Q: The target is a nitrate reductase molybdenum cofactor assembly chaperone from Hydrogenothermaceae: MILSEKFELVSLLLRYPDEDIKQVVEKIDLKEIEDEKITKVINYYKETNLFEIQQEYVKSFDLNEKSTLYLTYHKFKDDPKRGNYLSRLVEYYREKGFEFVNNELPDFLPVVLEFVSYIDEETGKKVLQAFSKELNQIYEGLIKTDSKFTPLIEFILETIQEREVKQNG

The starting nanobody, numbered sequentially, is: QVQLVESGGGLVQPGGSLRLSCVDSRSDTYYFTSNWYRQAPGKERELVAALRITGRTEYADSVKGRFTISRDNAKNTVYLQMRDLKPEDTAVYYCNLAQSEESPDDPWGQGTQVTVSS

Co-folded model of the target and the binder:
């Protein structure tokens, strides 16, 4: 499974689970996934009924602002400047030929991952790296709630190789 | 072995509708991309519609707004709903279901004929 397909799969797994998603995920051959973190979440889907997965999703992303999947919310919250940032992101998608579905915000992590899977790998990693602070905030929020979705954020963070400079003395 | 069976083609008048089906006999199979292609006499095979694992769809400009690709995962069936058919849509339609870009087995069906004629 190539990296762009892994990003597509992680995008699917970070969307609110419905019957169609569960049926798709249940058919995935684990041998084709060469990643332990993605495999953990797929196994969770295979072993868990849909209602319980939906409850875990709501707890992880909808009821906890610290782990919301709306990346610019972590930076701006309710600041009106968020709207300007979102508009620029939509324009960037259009410049790359990515058709954006208007019923979702452009900073929704599953949308960002689908976009990243659509463009070249190096540019896609840089897009995700621009959100590394927000991704780390989501990760910390998921750890605090012991979320079953935590490994998906771990996969993203490991893949983009955070280049954060640690200031030590 | 993988066997893809296209069905639902036929003779139809301009403005008519047809629904093509592509059935994979394997019950535990997933596809990152499900595709419909067509080939008119004397022309190269062209992509008509694609459906990604995420649900994202792509269409050739010539069919956009008239054709809809969909999937029933429980039946391992991919559909192409064709509406407002035109003589230009006359072709053999093929499905192609890909598990991964790196998969060596991108199976093709035998195709189903669609003929749009008054």
């Amino acid at each position: 499974m190539i990296l762009s397909e892994k990003f597509e799969l992680v995008s699917l797994l970070l969307r609110y689970p419905d019957e169609d998603i569960k049926q798709v995920v249940e058919k995935i051959d684990l041998k084709e996934i060469e990643d332990e973190k993605i495999t953990k979440v797929i196994n969770y889907y295979k072993e868990t009924n849909l209602f319980e997965i939906q409850q875990e999703y709501v707890k992880s992303f909808d009821l906890n602002e610290k782990s919301t999947l709306y990346l610019t919310y972590h930076k701006f919250k309710d600041d009106p400047k968020r709207g300007n940032y979102l508009s620029r992101l939509v324009e960037y998608y259009r410049e790359k030929g990515f058709e954006f579905v208007n019923n979702e915000l452009p900073d929704f992590l599953p949308v960002v991952l689908e976009f990243v899977s659509y463009i070249d790998e190096e540019t896609g990693k840089k897009v995700l790296q621009a959100f590394s602070k927000e991704l780390n905030q989501i990760y910390e929020g998921l750890i605090k709630t012991d979320s079953k979705f935590t490994p998906l954020i771990e996969f993203i963070l490991e893949t983009i190789q955070e280049r954060e400079v640690k200031q030590n003395g | 072995q993988v066997q893809l069976v296209e069905s639902g083609g036929g003779l139809v008048q301009p403005g008519g509708s047809l629904r093509l089906s592509c059935v994979d006999s394997r019950s535990d199979t997933y596809y990152f991309t499900s595709n419909w292609y067509r080939q008119a006499p004397g022309k190269e095979r062209e992509l008509v519609a694609a459906l990604r694992i995420t649900g994202r769809t792509e269409y050739a400009d010539s069919v956009k707004g008239r054709f809809t690709i969909s999937r029933d995962n429980a039946k391992n069936t991919v559909y192409l709903q064709m509406r407002d058919l035109k003589p230009e849509d006359t072709a053999v339609y093929y499905c192609n279901l890909a598990q991964s870009e790196e998969s060596p087995d991108d199976p093709w069906g035998q195709g189903t004929q669609v003929t749009v004629s008054s």

A: Every structure and binding effect here is a computed prediction, not a measurement.

Q: What happens with binder Thr33 to Tyr in CDR1 and Glu101 to Lys in CDR3?

A: The pair is predicted to be helpful and becomes the current lead. Tyr33 hydrogen-bonds to target Glu5, where threonine had no steady contact. Lys101 keeps the backbone hydrogen bond to that glutamate while removing a nearby negative charge, probably easing repulsion.

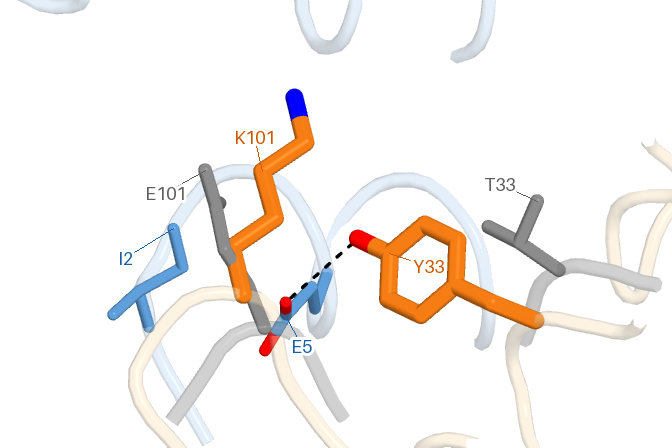
Thr33 to Tyr and Glu101 to Lys near target Ile2 and Glu5, with old side chains gray, new ones orange and target residues blue. Dashes in these pictures mark polar contacts in a single prediction; the text follows the consensus of the predictions, so the two can differ.

Q: And Tyr30 to Phe in CDR1, with Thr54 to Pro in CDR2?

A: This mutant is expected to be a far weaker binder, with no reliable placement. Tyr30 lay against target Val24 and Lys27, and Thr54 hydrogen-bonded to target Glu114. Proline lacks that hydroxyl and may distort the loop.

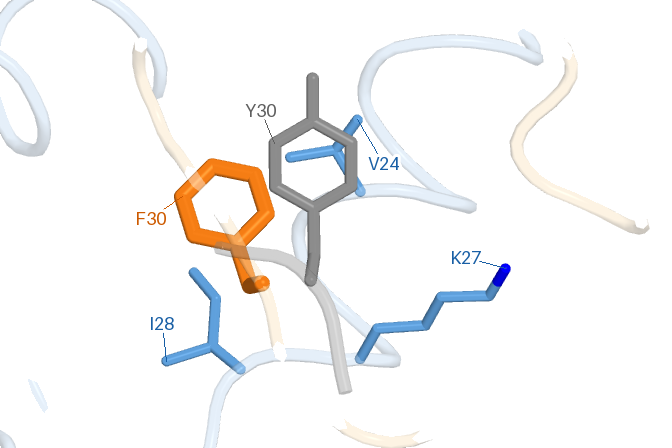
Tyr30 to Phe beside target Val24, Lys27 and Ile28.

Q: What about Tyr30 to Ala, with Gln99 to Ser in CDR3?

A: A stronger binder is expected, and it becomes the current lead. Ala30 keeps the backbone hydrogen bond to target Lys27, suggesting the ring is dispensable, and binder Asp28 now rests against that lysine. Ser99 still touches target Glu32.

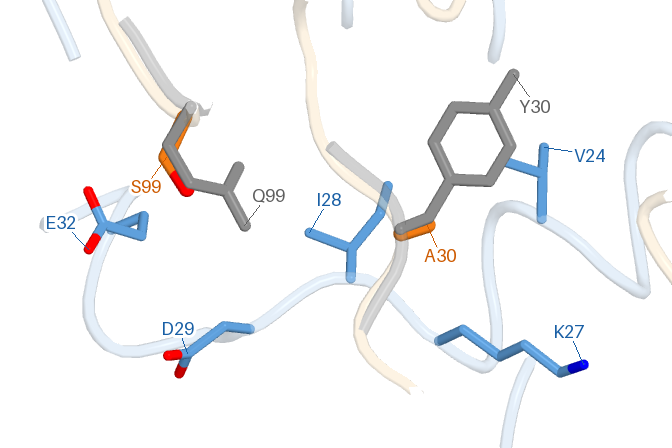
Tyr30 to Ala and Gln99 to Ser near target Lys27 and Glu32.

Q: Next, Ala30 to Leu, Phe32 to Asp in CDR1, and Ser99 to Phe?

A: These are predicted to be very harmful, leaving the binding position uncertain. Phe32 sat against target Met1, Glu5 and Glu8, so aspartate could be repelled there, though the other substitutions may contribute.

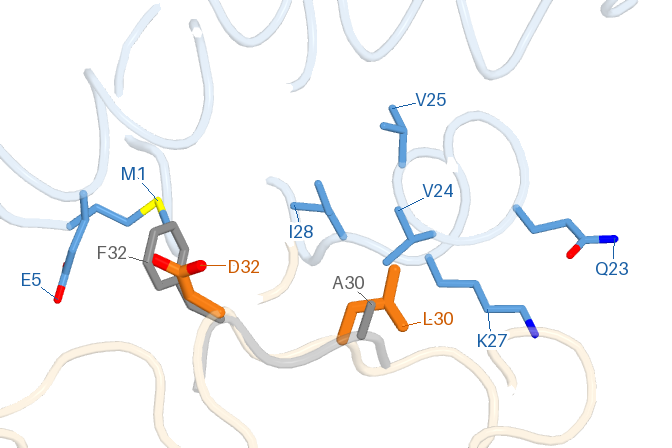
Ala30 to Leu and Phe32 to Asp, overlaid on the earlier pose near target Glu5 and Lys27.

Q: How about Phe32 to Asn and Tyr33 to Lys?

A: Weaker binding is expected. Asn32 retains only target Glu5 of the ring's three partners. Lys33 loses tyrosine's hydrogen bond and finds no steady contact, so positive charge alone seems insufficient.

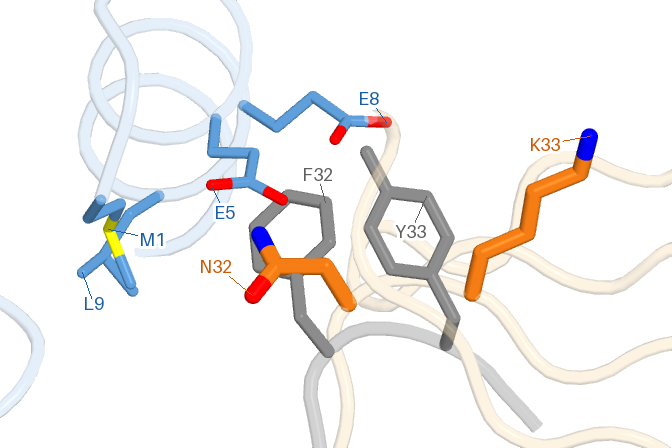
Phe32 to Asn and Tyr33 to Lys near target Met1, Glu5 and Glu8.

Q: Phe32 to Leu with Ser99 to Asp?

A: The combination is predicted to be harmful. Leucine keeps target Met1 and Glu5 but misses Glu8, while Asp99 brings a negative charge near target Glu32, probably causing repulsion.

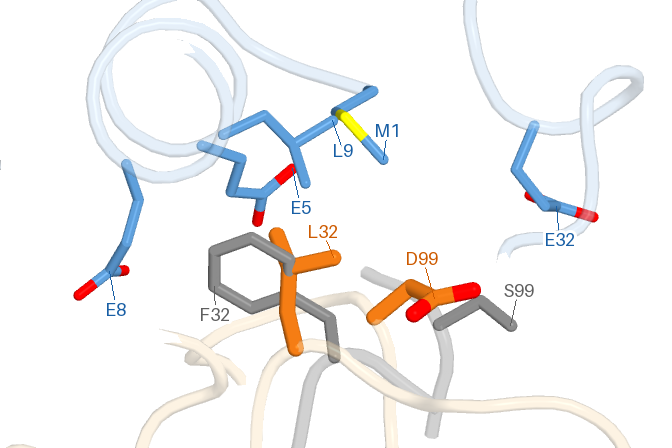
Phe32 to Leu and Ser99 to Asp near target Glu5, Glu8 and Glu32.

Q: What do Ala30 to Tyr and Tyr33 to Gln do?

A: They are expected to give a weaker binder. Tyr30 gains a hydrogen bond to target Glu32, but Gln33 loses hold of target Glu5, and binder Asp28 loses its salt bridge to target Lys27.

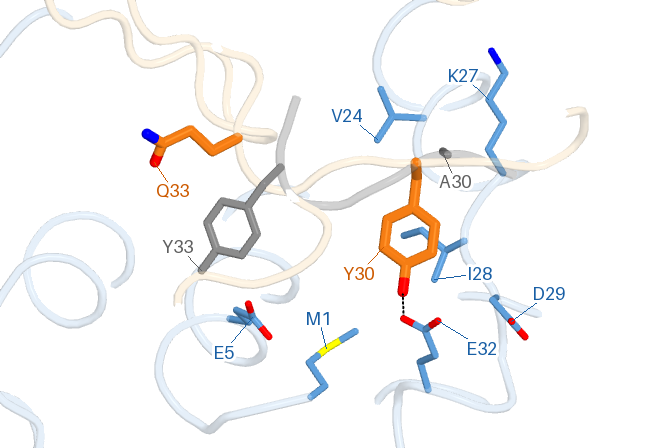
Ala30 to Tyr and Tyr33 to Gln near target Glu5, Lys27 and Glu32.

Q: And Asp28 to Asn in CDR1, Phe32 to Leu, and Ser100 to Tyr in CDR3?

A: This set is predicted to be harmful. Neutral Asn28 trades the salt bridge with target Lys27 for a hydrogen bond. Leu32 misses target Met1 and Glu8, and Tyr100 gives up serine's hydrogen bond to target Glu5, touching Glu32 instead.

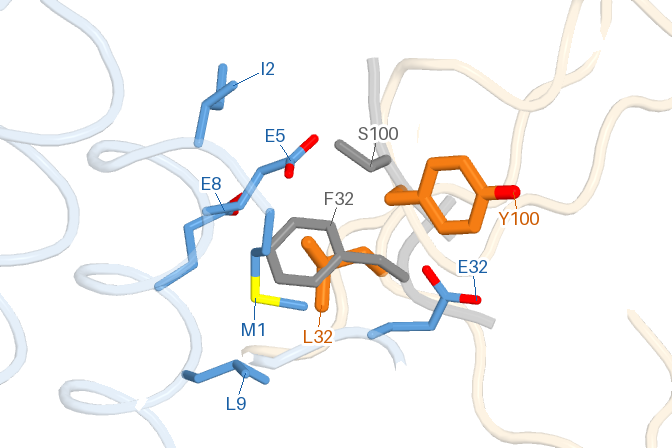
Phe32 to Leu and Ser100 to Tyr near target Glu5, Leu9 and Glu32.

Q: What of Arg52 to Lys in CDR2, with Ser100 to Pro?

A: Expect a much weaker binder. Lys52 preserves the salt bridge to target Glu8, so proline is the likelier cause. Both Ser100's hydrogen bond and Lys101's backbone bond to target Glu5 disappear, along with CDR3's contacts with target Ile2.

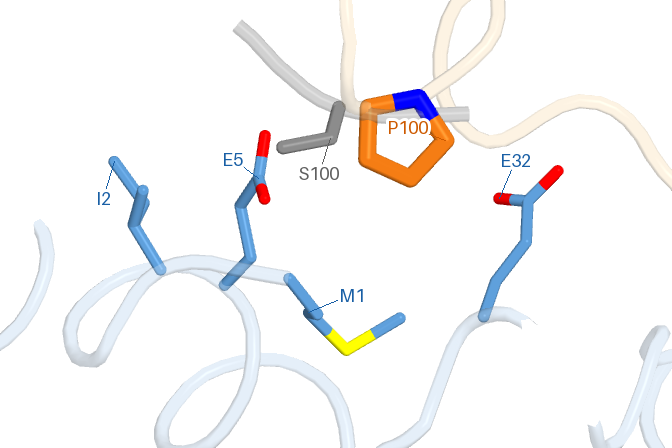
Ser100 to Pro near target Ile2, Glu5 and Glu32.

Q: Thr54 to Phe, plus Ser103 to Arg in CDR3?

A: The pair is predicted to be very harmful, even though Arg103 turns a marginal contact with target Glu32 into a salt bridge. Phe54 loses threonine's hydrogen bond to target Glu8, and its bulk may crowd binder Arg52, which no longer nestles against that glutamate.

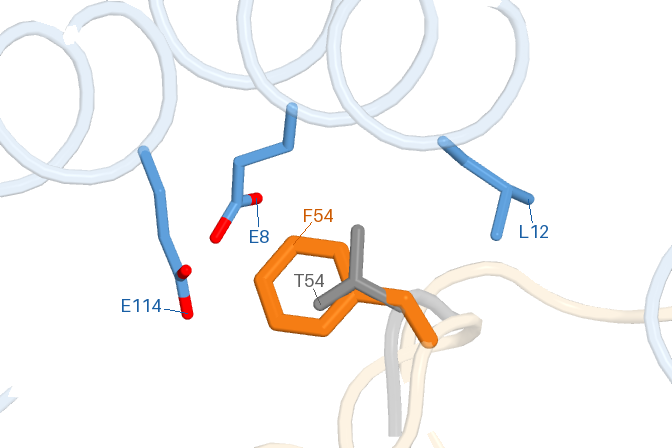
Thr54 to Phe beside target Glu8, Leu12 and Glu114.

Q: How do Asp28 to Ala and Phe32 to Gln fare?

A: Far weaker binding is expected. Ala28 cannot form the salt bridge to target Lys27, and Gln32 only grazes target Glu8, Leu12 and Val24. The nanobody shifts, losing Ala30's and Tyr33's hydrogen bonds.

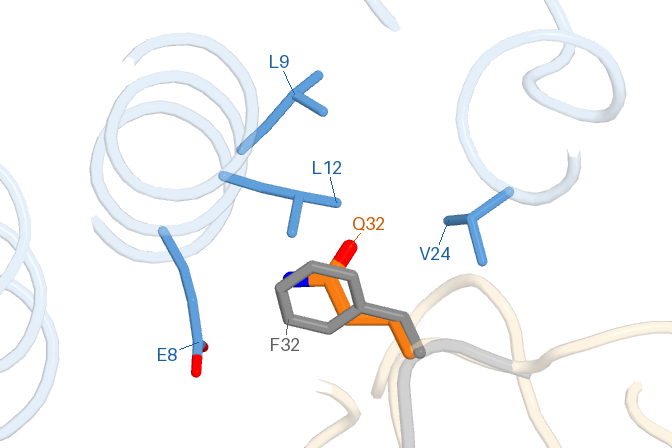
Phe32 to Gln near target Glu8, Leu12 and Val24, with the old binder overlaid on the new pose.

Q: And Phe32 to Arg with Ser103 to Tyr?

A: Together they are predicted to be strongly harmful. Arg32 forms a salt bridge with target Glu32 but abandons Glu5 and Glu8, and binder Tyr33 loses its hydrogen bond. Tyr103 makes no lasting contact. Charge apparently cannot replace the ring's fit.

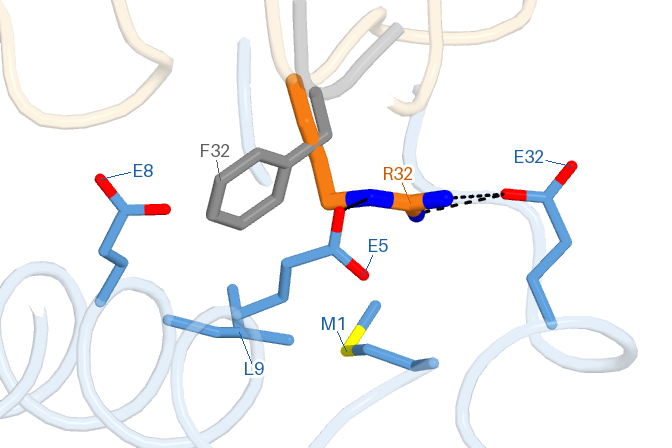
Phe32 to Arg near target Met1, Glu5 and Glu32.

Q: What about Ala30 to Thr, Tyr33 to Ala and Thr54 to Val?

A: This is expected to be a much weaker binder, with no dependable docking. Ala33 and Val54 lack the hydroxyls that bonded to target Glu5 and Glu8, and Thr30 adds branching beside target Lys27. Their effects cannot be separated.

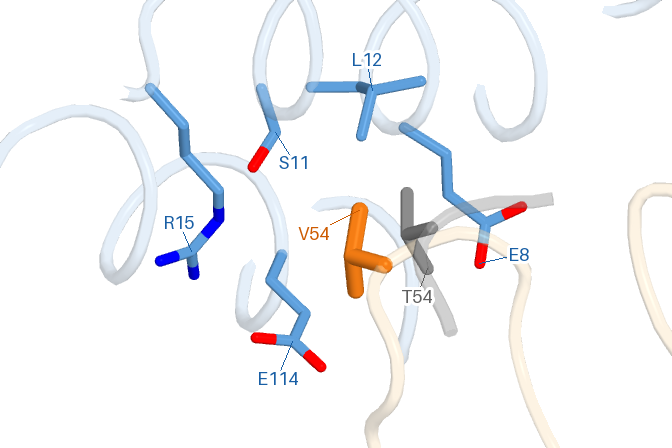
Thr54 to Val near target Glu8, Leu12 and Glu114.

Q: Ile53 to Phe and Arg56 to Trp, both in CDR2?

A: They are predicted to be very harmful, and no convincing complex emerges. Ile53 fitted against target Val24 and Ile28, where a ring may be too large. Tryptophan also removes a positive charge that lay loosely near target Glu8 and Glu114.

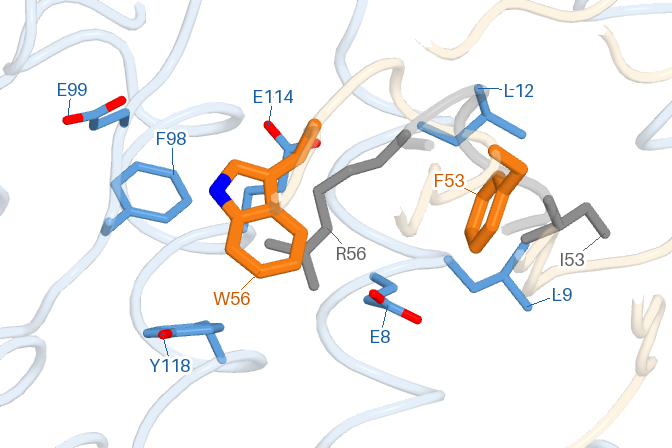
Ile53 to Phe and Arg56 to Trp near target Leu12, Phe98 and Glu114.

Q: What about Thr54 to Ala and Glu58 to Phe in CDR2, with Asp106 to Ser in CDR3?

A: The mutant is expected to be a stronger binder and becomes the current lead. Ala54 still touches target Glu8, without the hydrogen bond, while binder Arg56 gains a salt bridge to target Glu114 and Ser103 a hydrogen bond to target Glu32. Positions 58 and 106 make no steady contact before or after, but shedding two negative charges may suit this acidic surface.

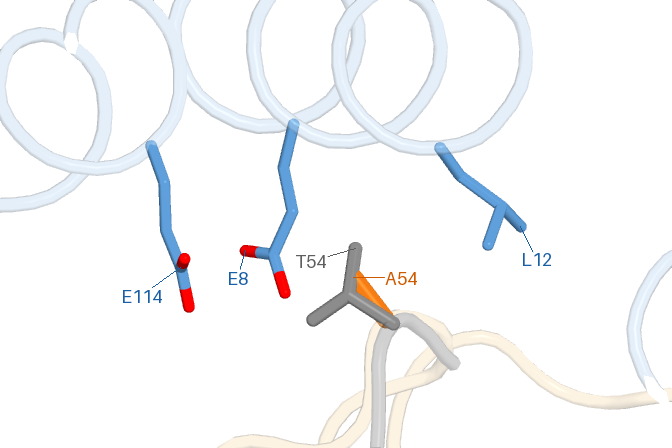
Thr54 to Ala beside target Glu8, Leu12 and Glu114.

Q: Then Arg52 to Phe, Ala54 to Thr and Ser99 to Leu?

A: These are predicted to be highly harmful. Phe52 touches target Glu8 but cannot pair with its charge. The nanobody moves, with Thr54 now against target Arg15 and Leu99 only brushing target Glu32.

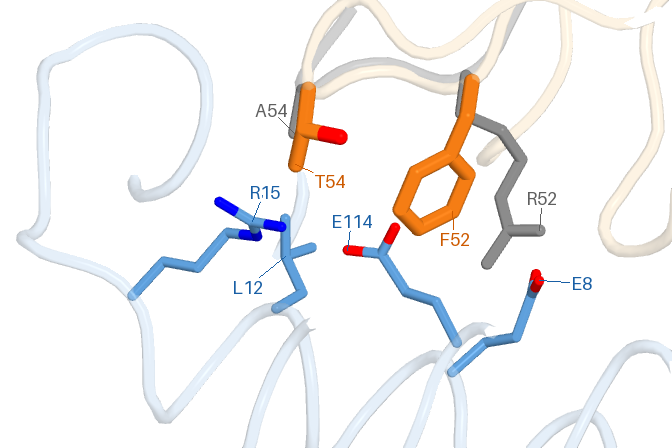
Arg52 to Phe and Ala54 to Thr near target Glu8 and Arg15, with the old binder overlaid on the new pose.

Q: And Thr29 to Ile in CDR1, Arg52 to His and Ser99 to Leu?

A: A far weaker binder is expected, with no trustworthy orientation. Thr29 hardly met the target, and Ser99 touched target Glu32. Shorter, mostly neutral histidine probably cannot maintain arginine's salt bridge to target Glu8, though that effect is not isolated.

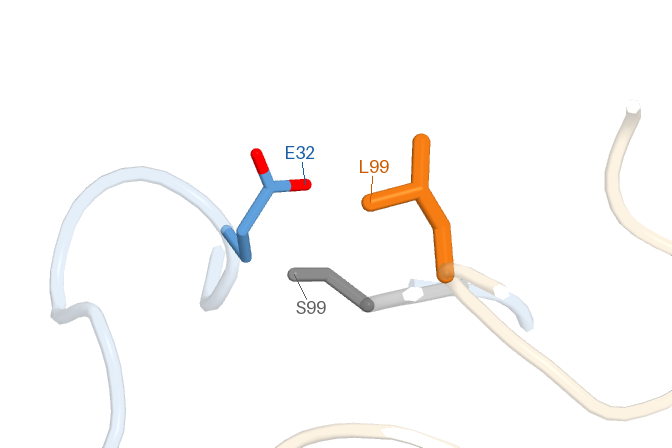
Ser99 to Leu, overlaid on the earlier pose beside target Glu32.

Q: What of Phe32 to Ile, Arg52 to Gln and Ile53 to Val?

A: The set is predicted to be very harmful. Gln52 swaps the salt bridge to target Glu8 for a hydrogen bond to Glu114. Ile32 moves to target Leu9 and Leu12, Val53 loses target Ile28, and the displaced nanobody gives up the Asp28 and Ala30 bonds to target Lys27.

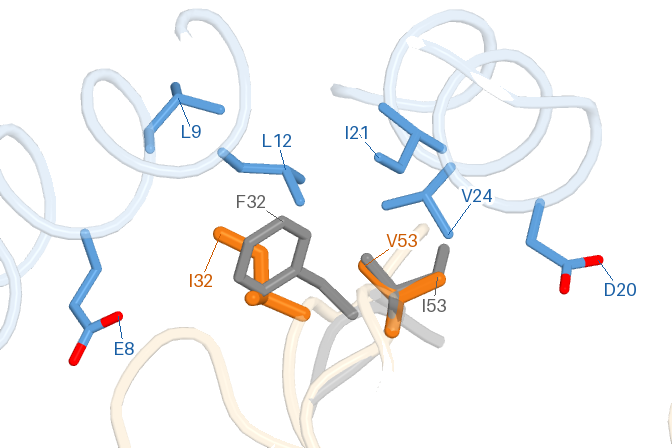
Phe32 to Ile and Ile53 to Val near target Leu9, Leu12 and Val24, with the old binder overlaid on the new pose.

Q: Which design is best overall?

A: The current lead, expected to be a far stronger binder than the start, carries Ala30, Tyr33, Ala54, Phe58, Ser99, Lys101 and Ser106: QVQLVESGGGLVQPGGSLRLSCVDSRSDTAYFYSNWYRQAPGKERELVAALRIAGRTFYADSVKGRFTISRDNAKNTVYLQMRDLKPEDTAVYYCNLASSKESPDSPWGQGTQVTVSS

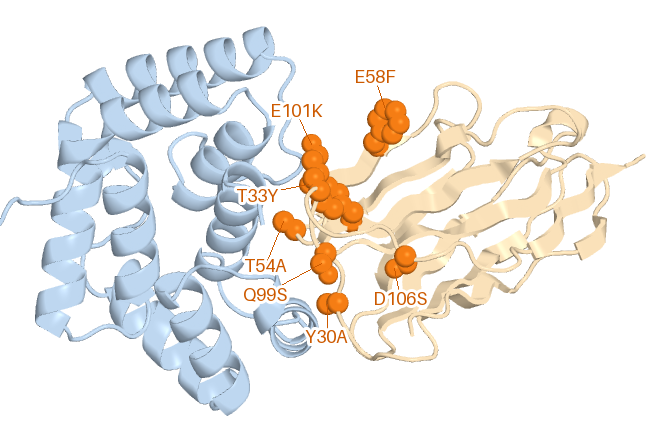
The final complex, with the target pale blue, the binder pale orange and changed side chains as orange spheres.

Q: What does this target want from a binder?

A: The predictions favor aromatic Phe32 against target Met1, Glu5 and Glu8, with Tyr33, Ser100 and the Lys101 backbone hydrogen-bonding to Glu5. They favor positive side chains at binder positions 52 and 56 for target Glu8 and Glu114, and hydrophobic Ile53 against target Val24 and Ile28. Target Lys27 suits the binder's negative Asp28 and the backbone of Ala30. Small side chains do well at binder positions 30, 54 and 99.

They disfavor replacing Phe32 or Tyr33, neutralizing Arg52, placing acids beside target glutamates, and putting proline or bulky rings at 54 or 100. Because substitutions always come in groups, each individual preference remains an inference.